Designing an antibody against a Chloroflexota ferredoxin subunit

The target is the ferredoxin subunit of a non-heme iron oxygenase from Chloroflexota, or possibly one domain of it. The site spans several strands and nearby helices and loops, mixing hydrophobic side chains with many acidic ones and a few arginines.

Target: MSDADPEFIPVARLADIPPGERLVIELGRKWVVIFNVAGTFYAVEDECTHEEVPLSEGTLDGCEIECHKHGARFDLRTGAVTAPPAIVPVKTFRTKVEGDQLFIARK

Starting antibody Fv: VH: EVQLVESGGGLVKPGGSLRLSCAASGFSFIIYYMHWVRQTPEKRLEWVATISIVEGNTYFPDSVKGRFTISRDNAKNSLYLQMNSLRAEDTAVYYCARDLDSGSRYYFYVLAVWGQGTTVTVSS VL: DIVMTQTPLSLSVTPGQPASISCKSSQRLESSYRGSALNWYLQKPGQSPQLLIYYASTRYSGVPDRFSGSGSGTDFTLKISRVEAEDVGVYYCMQNRGGRITFGGGTKVEIK

Folding the sequences together gives this model.
């Protein structure tokens, strides 16, 4: 796959999202949050699947994000639910790194 | 230090055009929503335009929609406002402004950093 | 658009005395988790506006603790516990609900 694949768009330099930090973006009609977990970037839809509240407001714990409202937890690598009350996975988005640039897939 | 410096203001006749620029420094420009806000001679503050990050979505109030265009050049750390079909009521000091925080959508549109402004006068 | 109404239009305050500025919105400024979408700015003479308070009650970095914000729904207040000479200027409230920004008309604060 070419580095110029139109499915990927530039987001930020790697240094712009330090480890443990996050960035919220608009992507199409959705909100997406990108987390830097120990140098690896994970992107998920910024909405807890239990209630329509932003996951970006939650607490990061390793590769899991805890929704601040009712404590549902999700694995950022896969979107899988790791703690109730959520039962539906969160949508994930691919990321890639080229040089010092971070990209996200449109879909 | 974080700085925003506007330029391109001046005197223009009604129906004319101007392009404003805002040079940003001291922060990572690409990860912040950017805005234009104007202050009329009566000292009212009016939002004029917003441009998002990543896809560069643009937003305008009805008073300037269709006449003004906002753009950004992330490689040059620069924000632009193209103003067409100018009217007397567009006379104002134009400020560029940066959002507070890029890590929460609840902090979008909190105008934390403002430039010094550039004056636009639309007069016959 | 959401209309923001500030009162009073001006204040003349003895140094060291408190000041209070009201801002009312035509619609509720609810935010899910961070207070209300209501912000306060000060424009000192000859300067651009500067952020004081965001989301009704959170002080911006470097803002003295004599400034405080409160309120919810449609009614908001900025208080200055002890006005100092450097606090002179025009105070604006601003709402940012739904990404459509509108400002109040301003309140001028002077020292008498």
């Amino acid at each position: 796959m070419s580095d110029a694949d139109p499915e990927f768009i530039p987001v930020a330099r790697l240094a712009d999202i330090p480890p443990g930090e996050r960035l919220v973006i608009e992507l199409g009609r959705k909100w997406v949050v990108i987390f830097n977990v120990a140098g690896t970037f994970y992107a998920v839809e910024d909405e807890c699947t239990h209630e329509e509240v932003p996951l970006s407001e939650g607490t990061l714990d390793g590769c899991e994000i805890e929704c601040h409202k009712h404590g549902a937890r999700f694995d950022l690598r896969t979107g899988a639910v790791t703690a109730p009350p959520a039962i539906v996975p969160v949508k994930t988005f691919r990321t890639k790194v080229e040089g010092d640039q971070l990209f996200i897939a449109r879909k | 230090e974080v700085q925003l410096v506007e330029s391109g203001g001046g005197l223009v006749k009604p129906g004319g055009s101007l392009r404003l620029s805002c040079a940003a420094s001291g922060f990572s420009f690409i990860i912040y929503y950017m805005h234009w806000v104007r202050q009329t001679p009566e000292k009212r503050l009016e939002w004029v335009a917003t441009i998002s990050i990543v896809e560069g979505n643009t937003y305008f109030p009805d008073s300037v929609k269709g006449r003004f265009t906002i753009s950004r050049d992330n490689a040059k750390n620069s924000l632009y406002l193209q103003m067409n079909s100018l009217r007397a009521e567009d006379t104002a000091v134009y400020y560029c402004a940066r959002d507070l925080d890029s890590g929460s959508r609840y902090y979008f549109y909190v105008l934390a950093v403002w430039g010094q402004g550039t004056t636009v006068t639309v007069s016959s | 658009d959401i209309v923001m109404t500030q009162t009073p239009l001006s204040l003349s305050v003895t140094p060291g005395q408190p000041a209070s500025i009201s801002c009312k919105s035509s619609q509720r400024l609810e935010s899910s988790y961070r207070g209300s979408a209501l912000n306060w700015y000060l424009q000192k003479p000859g300067q651009s506006p500067q952020l004081l308070i965001y989301y009704a009650s959170t002080r911006y970095s470097g803002v003295p603790d004599r400034f405080s914000g409160s309120g919810s729904g449609t009614d908001f207040t900025l208080k200055i516990s002890r006005v100092e000479a450097e606090d002179v200027g025009v105070y604006y409230c601003m709402q940012n609900r739904g990404g459509r920004i509108t400002f109040g008309g301003g309140t001028k604060v002077e020292i008498k």

Numbering is sequential along each chain. At the start, CDR-H1 reaches target D16 and E26, CDR-H2 covers target I9, V11 and I25, and CDR-H3 meets target V24, W31, D46 and E57. Light-chain CDR-L1 lies beside target V53, P54 and E57. All structures and outcomes here are computed, not measured in an assay.

1. It is heavy-chain N57→D whose consequences come first: predicted binding worsens sharply against the starting design. In CDR-H2, the asparagine only grazes target E26, and with aspartate the antibody cannot be placed reliably. Repulsion between the two acids may be responsible, at least with the rest of this loop unchanged.

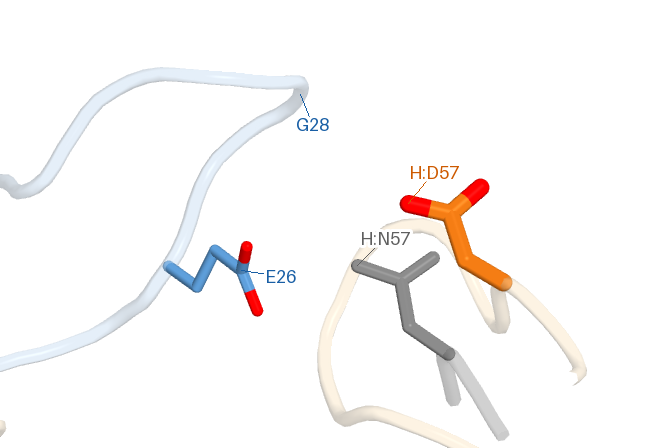
Heavy-chain N57→D is shown with target E26 and G28, the old side chain in gray, the new in orange and target residues in blue. Here and below, any dashes link polar atoms that lie close in one sampled model; the text follows the consensus of the predictions, so the two can differ.

2. With heavy-chain Y33→M + S102→L + G103→D + Y106→M, the antibody is expected to bind far less readily. Beforehand, Y33 in CDR-H1 hydrogen-bonds to target E26. In CDR-H3, Y106 rests on target P54 and E57, while S102 and G103 skim the strand around target L23. The variant has no dependable pose. Removing two interacting tyrosines may be costly, but no single mutation can be blamed.

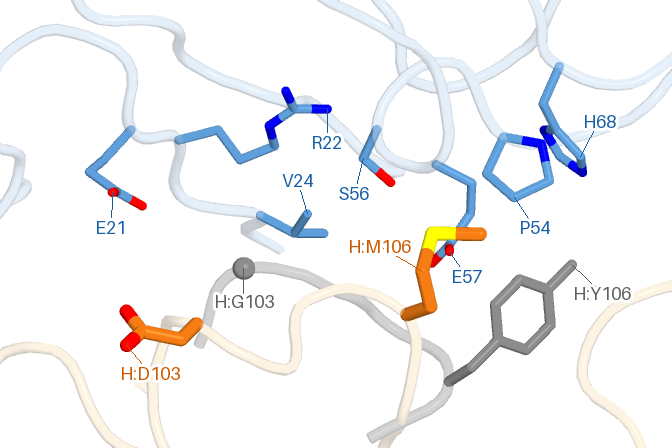
Heavy-chain G103→D + Y106→M are laid onto the earlier pose, near target E21, V24, P54 and E57.

3. Here heavy-chain V54→D is examined. Modelled binding is greatly diminished by it. This CDR-H2 valine sits against target I9, V11 and I25, whereas the aspartate variant yields no trustworthy complex. A carboxylate probably pays too much to shed its water on such a hydrophobic patch.

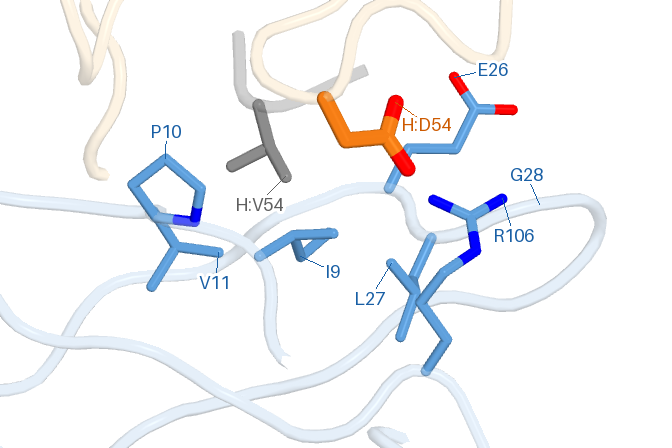
Heavy-chain V54→D appears with target I9, V11 and L27.

4. The mutation reported next is heavy-chain G103→R: predicted binding improves greatly. The CDR-H3 glycine hardly touches target R22, L23 and V24. Arginine forms a salt bridge with target E21 and lies along target R22, while heavy-chain I53 gains contact with target L23. The long, positive side chain seems to use surface that glycine leaves empty. This variant becomes the best design so far.

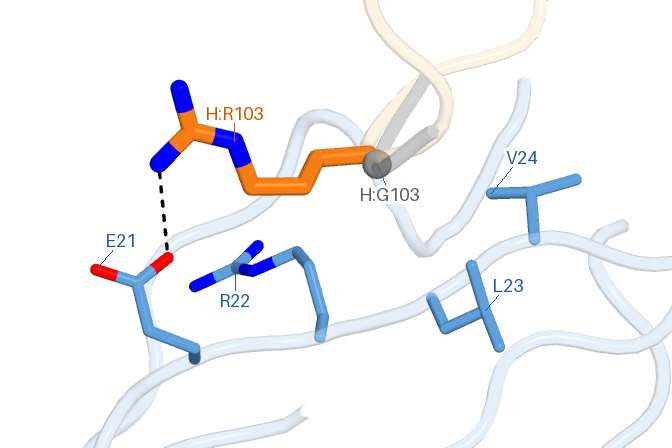
Heavy-chain G103→R is drawn beside target E21, R22, L23 and V24.

5. Given heavy-chain E55→D, the antibody is predicted to bind much less readily than the best design so far. At this CDR-H2 position, both acids pair with target R106 and hydrogen-bond to the backbone of target G28, but only glutamate packs against target L27. Heavy-chain I53 also loses target L23, while heavy-chain I31 gains target A12. In this version of the loop, the shorter side chain may sacrifice useful packing.

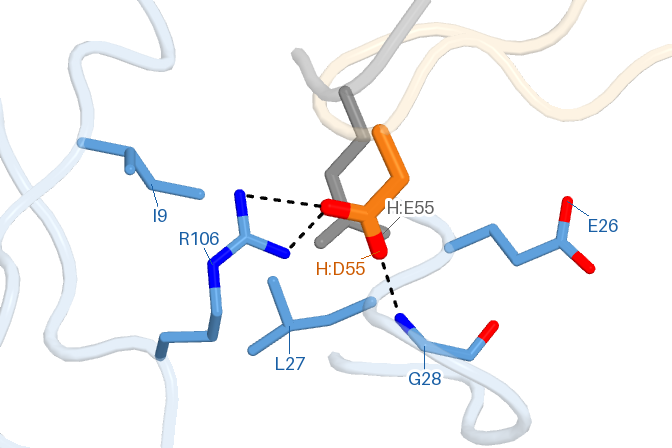
Heavy-chain E55→D is shown with target L27, G28 and R106.

6. Here the mutation is heavy-chain R105→M. Computed binding is strongly diminished. The CDR-H3 arginine lies on target W31 and P54 and holds target D46 through a salt bridge and a backbone hydrogen bond. Methionine instead meets target S56 and E57. Heavy-chain S102 loses its backbone bond to target V24, and heavy-chain R103 leaves target E21 and R22, suggesting that the arginine at 105 anchors the loop.

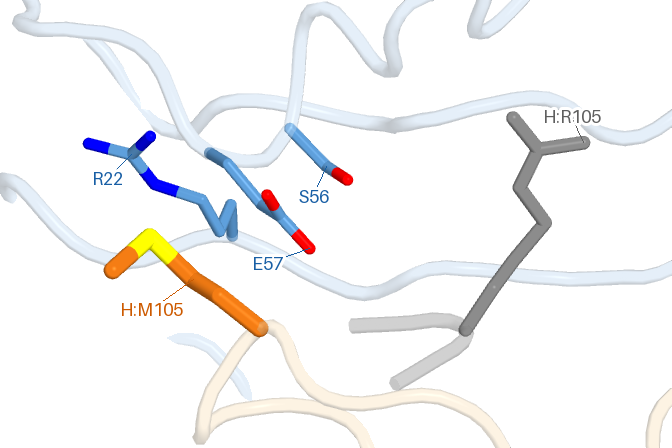
Heavy-chain R105→M appears near target R22, S56 and E57, with the old antibody laid onto the new pose.

7. It is heavy-chain I30→F + E55→F + S102→G + R103→K that this step considers: predicted binding worsens markedly. In CDR-H1, F30 turns a glancing contact into packing on target V11, A12 and R13. Heavy-chain G102 keeps the backbone bond to target V24, and K103 keeps the bridge to target E21. Heavy-chain F55 lies against target I9, L27 and R106 but gives up the salt bridge and hydrogen bond, and heavy-chain S104 loses its bond to target E57. The polar losses may outweigh the new packing, though the effects cannot be separated.

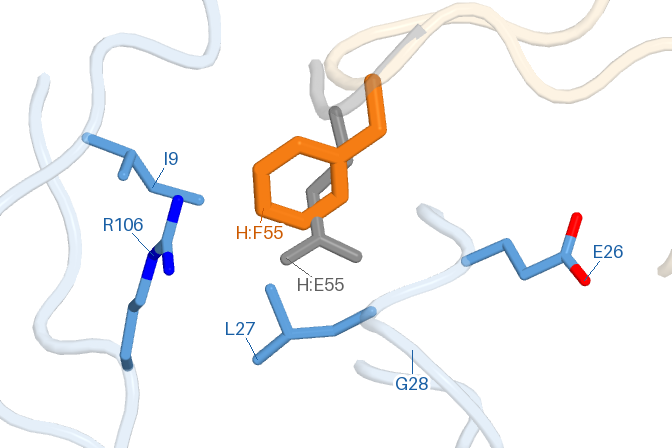
Heavy-chain E55→F is drawn with target I9, L27, G28 and R106.

8. With heavy-chain N57→D, now alongside R103, the antibody is expected to bind far less readily. Again a faint contact with target E26 gives way to a complex that cannot be modelled confidently. The CDR-H3 arginine evidently does not compensate.

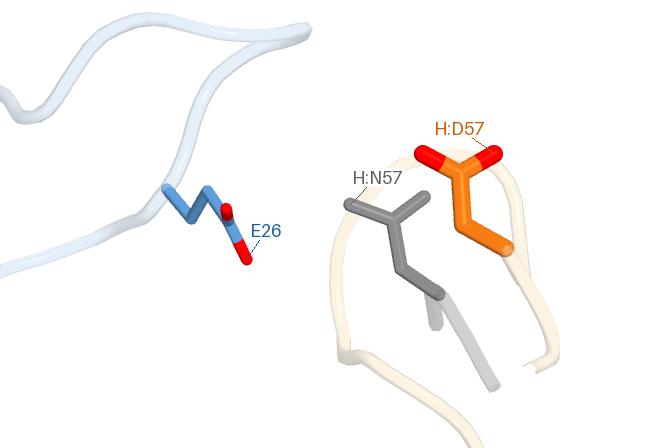
Heavy-chain N57→D is shown beside target E26.

9. Here heavy-chain I53→L is examined. Predicted binding is diminished by it. In CDR-H2, leucine keeps contact with target I25 but loses target L23. Packing appears at heavy-chain I30, I31 and N57, yet heavy-chain V54, E55 and R103 lose contacts with target I9, G28 and R22, respectively. Moving the side-chain branch seems enough to shift the fit.

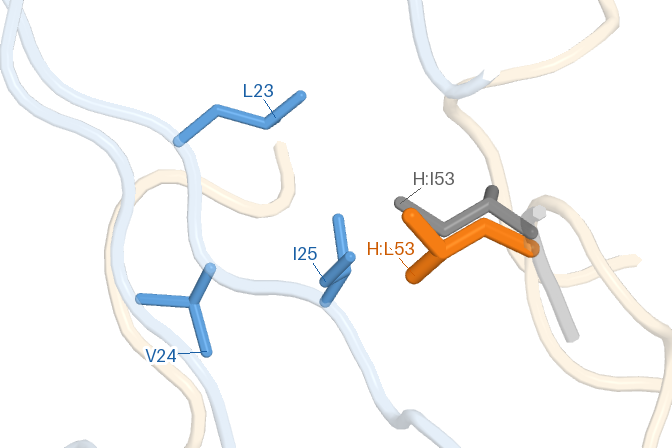
Heavy-chain I53→L appears with target L23, V24 and I25.

10. Next come heavy-chain I53→N + E55→D + N57→D + light-chain A37→S: predicted binding improves greatly. Heavy-chain N53 still rests on target I25 and now hydrogen-bonds to the backbone of target V24 and E26. Heavy-chain D55 retains only the bridge to target R106. Heavy-chain D57 packs against target E26 and R29 and bonds to the latter's backbone, despite the nearby like charge. Light-chain position 37 has no stable contact before or after. Elsewhere, heavy-chain Y33 gains a hydrogen bond to target W31, while heavy-chain R103 leaves target E21 and R22. Each aspartate is unfavorable alone, so N53 may seat the loop in a way that accommodates them, although no variant isolates it. All four mutations join R103 in the best design so far.

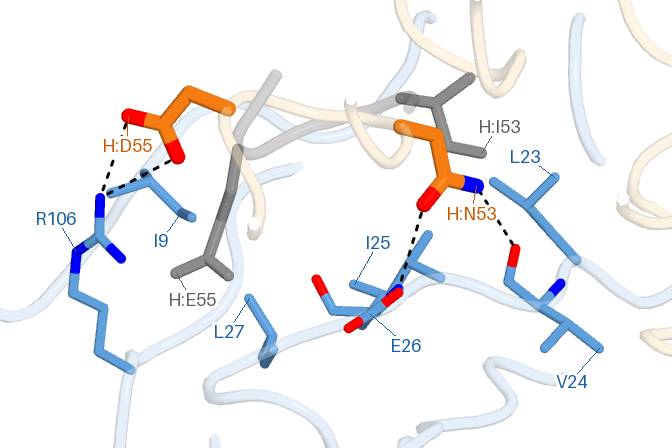
Heavy-chain I53→N + E55→D are drawn with target V24, I25, E26 and R106.

11. Carrying light-chain Y33→E, the antibody is predicted to bind about as before. The CDR-L1 tyrosine has no persistent contact by now. Glutamate hydrogen-bonds to target H68, and heavy-chain R103 regains its bridge to target E21. The contacts do not explain why these gains bring no benefit, and the mutation is not kept.

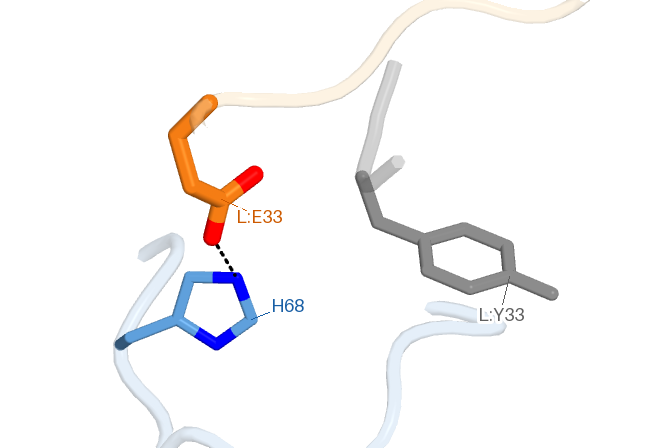
Light-chain Y33→E appears with target H68, with the old antibody laid onto the new pose.

12. This step examines heavy-chain I30→M + D55→L + S102→A + F108→H. Modelled binding is greatly diminished. Heavy-chain position 30 moves from target V11 to A12, and L55 trades the salt bridge for packing on target I9, L27 and R106. In CDR-H3, A102 lacks the backbone bond to target V24, and H108 keeps target W31 but loses V24. Heavy-chain Y33 also loses its bond to target W31. Several of these losses could contribute.

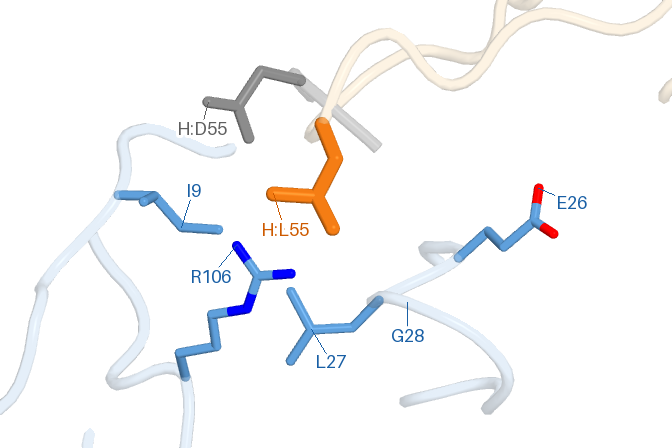
Heavy-chain D55→L is shown with target I9, L27 and R106.

13. It is heavy-chain I30→M + N53→D + S102→G + light-chain N96→I whose effect is reported here: predicted binding worsens sharply. Beforehand, heavy-chain I30 touches target V11, heavy-chain N53 and S102 bond to the target backbone, and N96 in CDR-L3 has no lasting contact. No reliable pose emerges afterward. Aspartate lacks asparagine's hydrogen-bond donor and adds charge near target E26, which is one possible cause among the four mutations.

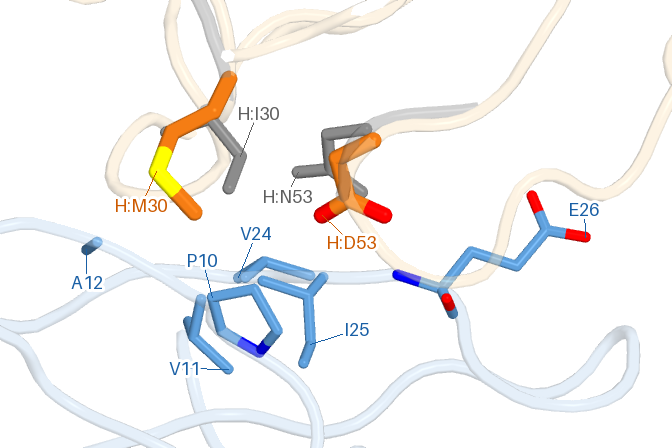
Heavy-chain I30→M + N53→D are laid onto the earlier pose, near target V11, A12, V24 and E26.

14. With heavy-chain S28→M, the antibody is expected to bind much less readily. The CDR-H1 serine hydrogen-bonds to target D16, and the variant's placement is uncertain. Methionine is larger and has no hydroxyl, so it probably suits this acidic partner poorly.

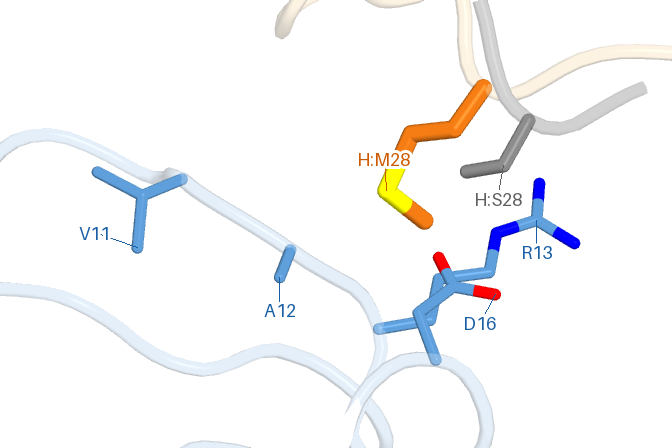
Heavy-chain S28→M is drawn with target A12, R13 and D16.

15. Here light-chain S32→E is examined. Computed binding is essentially unaffected. The CDR-L1 serine makes no consistent contact, and glutamate merely brushes target K69. Heavy-chain R103 regains target E21 and light-chain Y33 meets target V53, while heavy-chain R105 loses its bond to the backbone of target D46. These shifts may cancel, and the mutation is not kept.

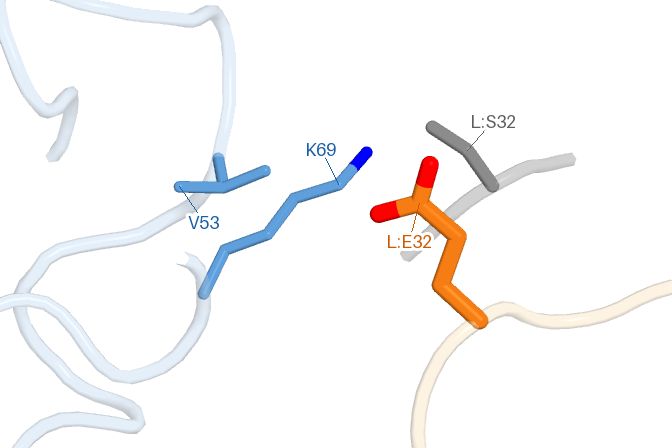
Light-chain S32→E is shown with target V53 and K69.

The best design overall comes from step 10 and carries heavy-chain I53→N + E55→D + N57→D + G103→R + light-chain A37→S. Its interface is confidently modelled, and its predicted binding is far better than that of the starting design.

Final design: VH: EVQLVESGGGLVKPGGSLRLSCAASGFSFIIYYMHWVRQTPEKRLEWVATISNVDGDTYFPDSVKGRFTISRDNAKNSLYLQMNSLRAEDTAVYYCARDLDSRSRYYFYVLAVWGQGTTVTVSS VL: DIVMTQTPLSLSVTPGQPASISCKSSQRLESSYRGSSLNWYLQKPGQSPQLLIYYASTRYSGVPDRFSGSGSGTDFTLKISRVEAEDVGVYYCMQNRGGRITFGGGTKVEIK

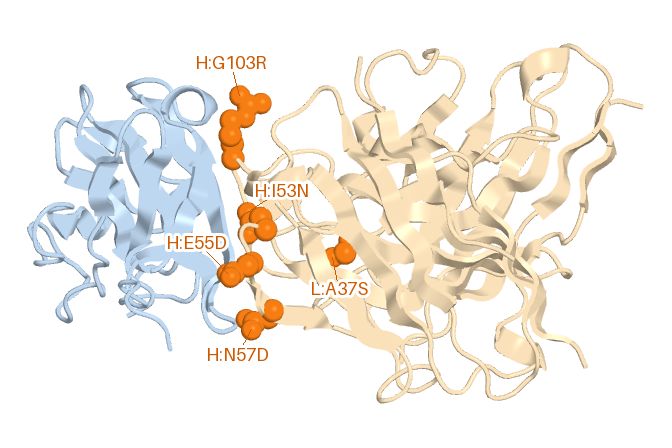
The final complex shows the target in pale blue and the antibody in pale orange, with side chains that differ from the start as orange spheres.

The predictions favor an interface carried by the heavy chain. They favor hydrophobic side chains at V54, against target V11 and I25, and probably at F108, against target V24 and W31. Toward the target's acids, they favor a small hydrogen-bond donor at heavy-chain S28 for target D16, arginine at 105 for target D46, and probably tyrosine at 33 for target E26. Arginine is also preferred to glycine at heavy-chain 103, although its salt bridge comes and goes. In CDR-H2, they favor N53, D55 and D57 as a set, which bonds to the target backbone and presents an acid to target R106.

The predictions disfavor introducing either of those aspartates alone, placing an acid on the hydrophobic patch, and replacing the polar anchors at heavy-chain 28 and 105 with methionine. Combinations that remove the acid at heavy-chain 55 also fare poorly, while glutamate at light-chain 32 or 33 makes little difference.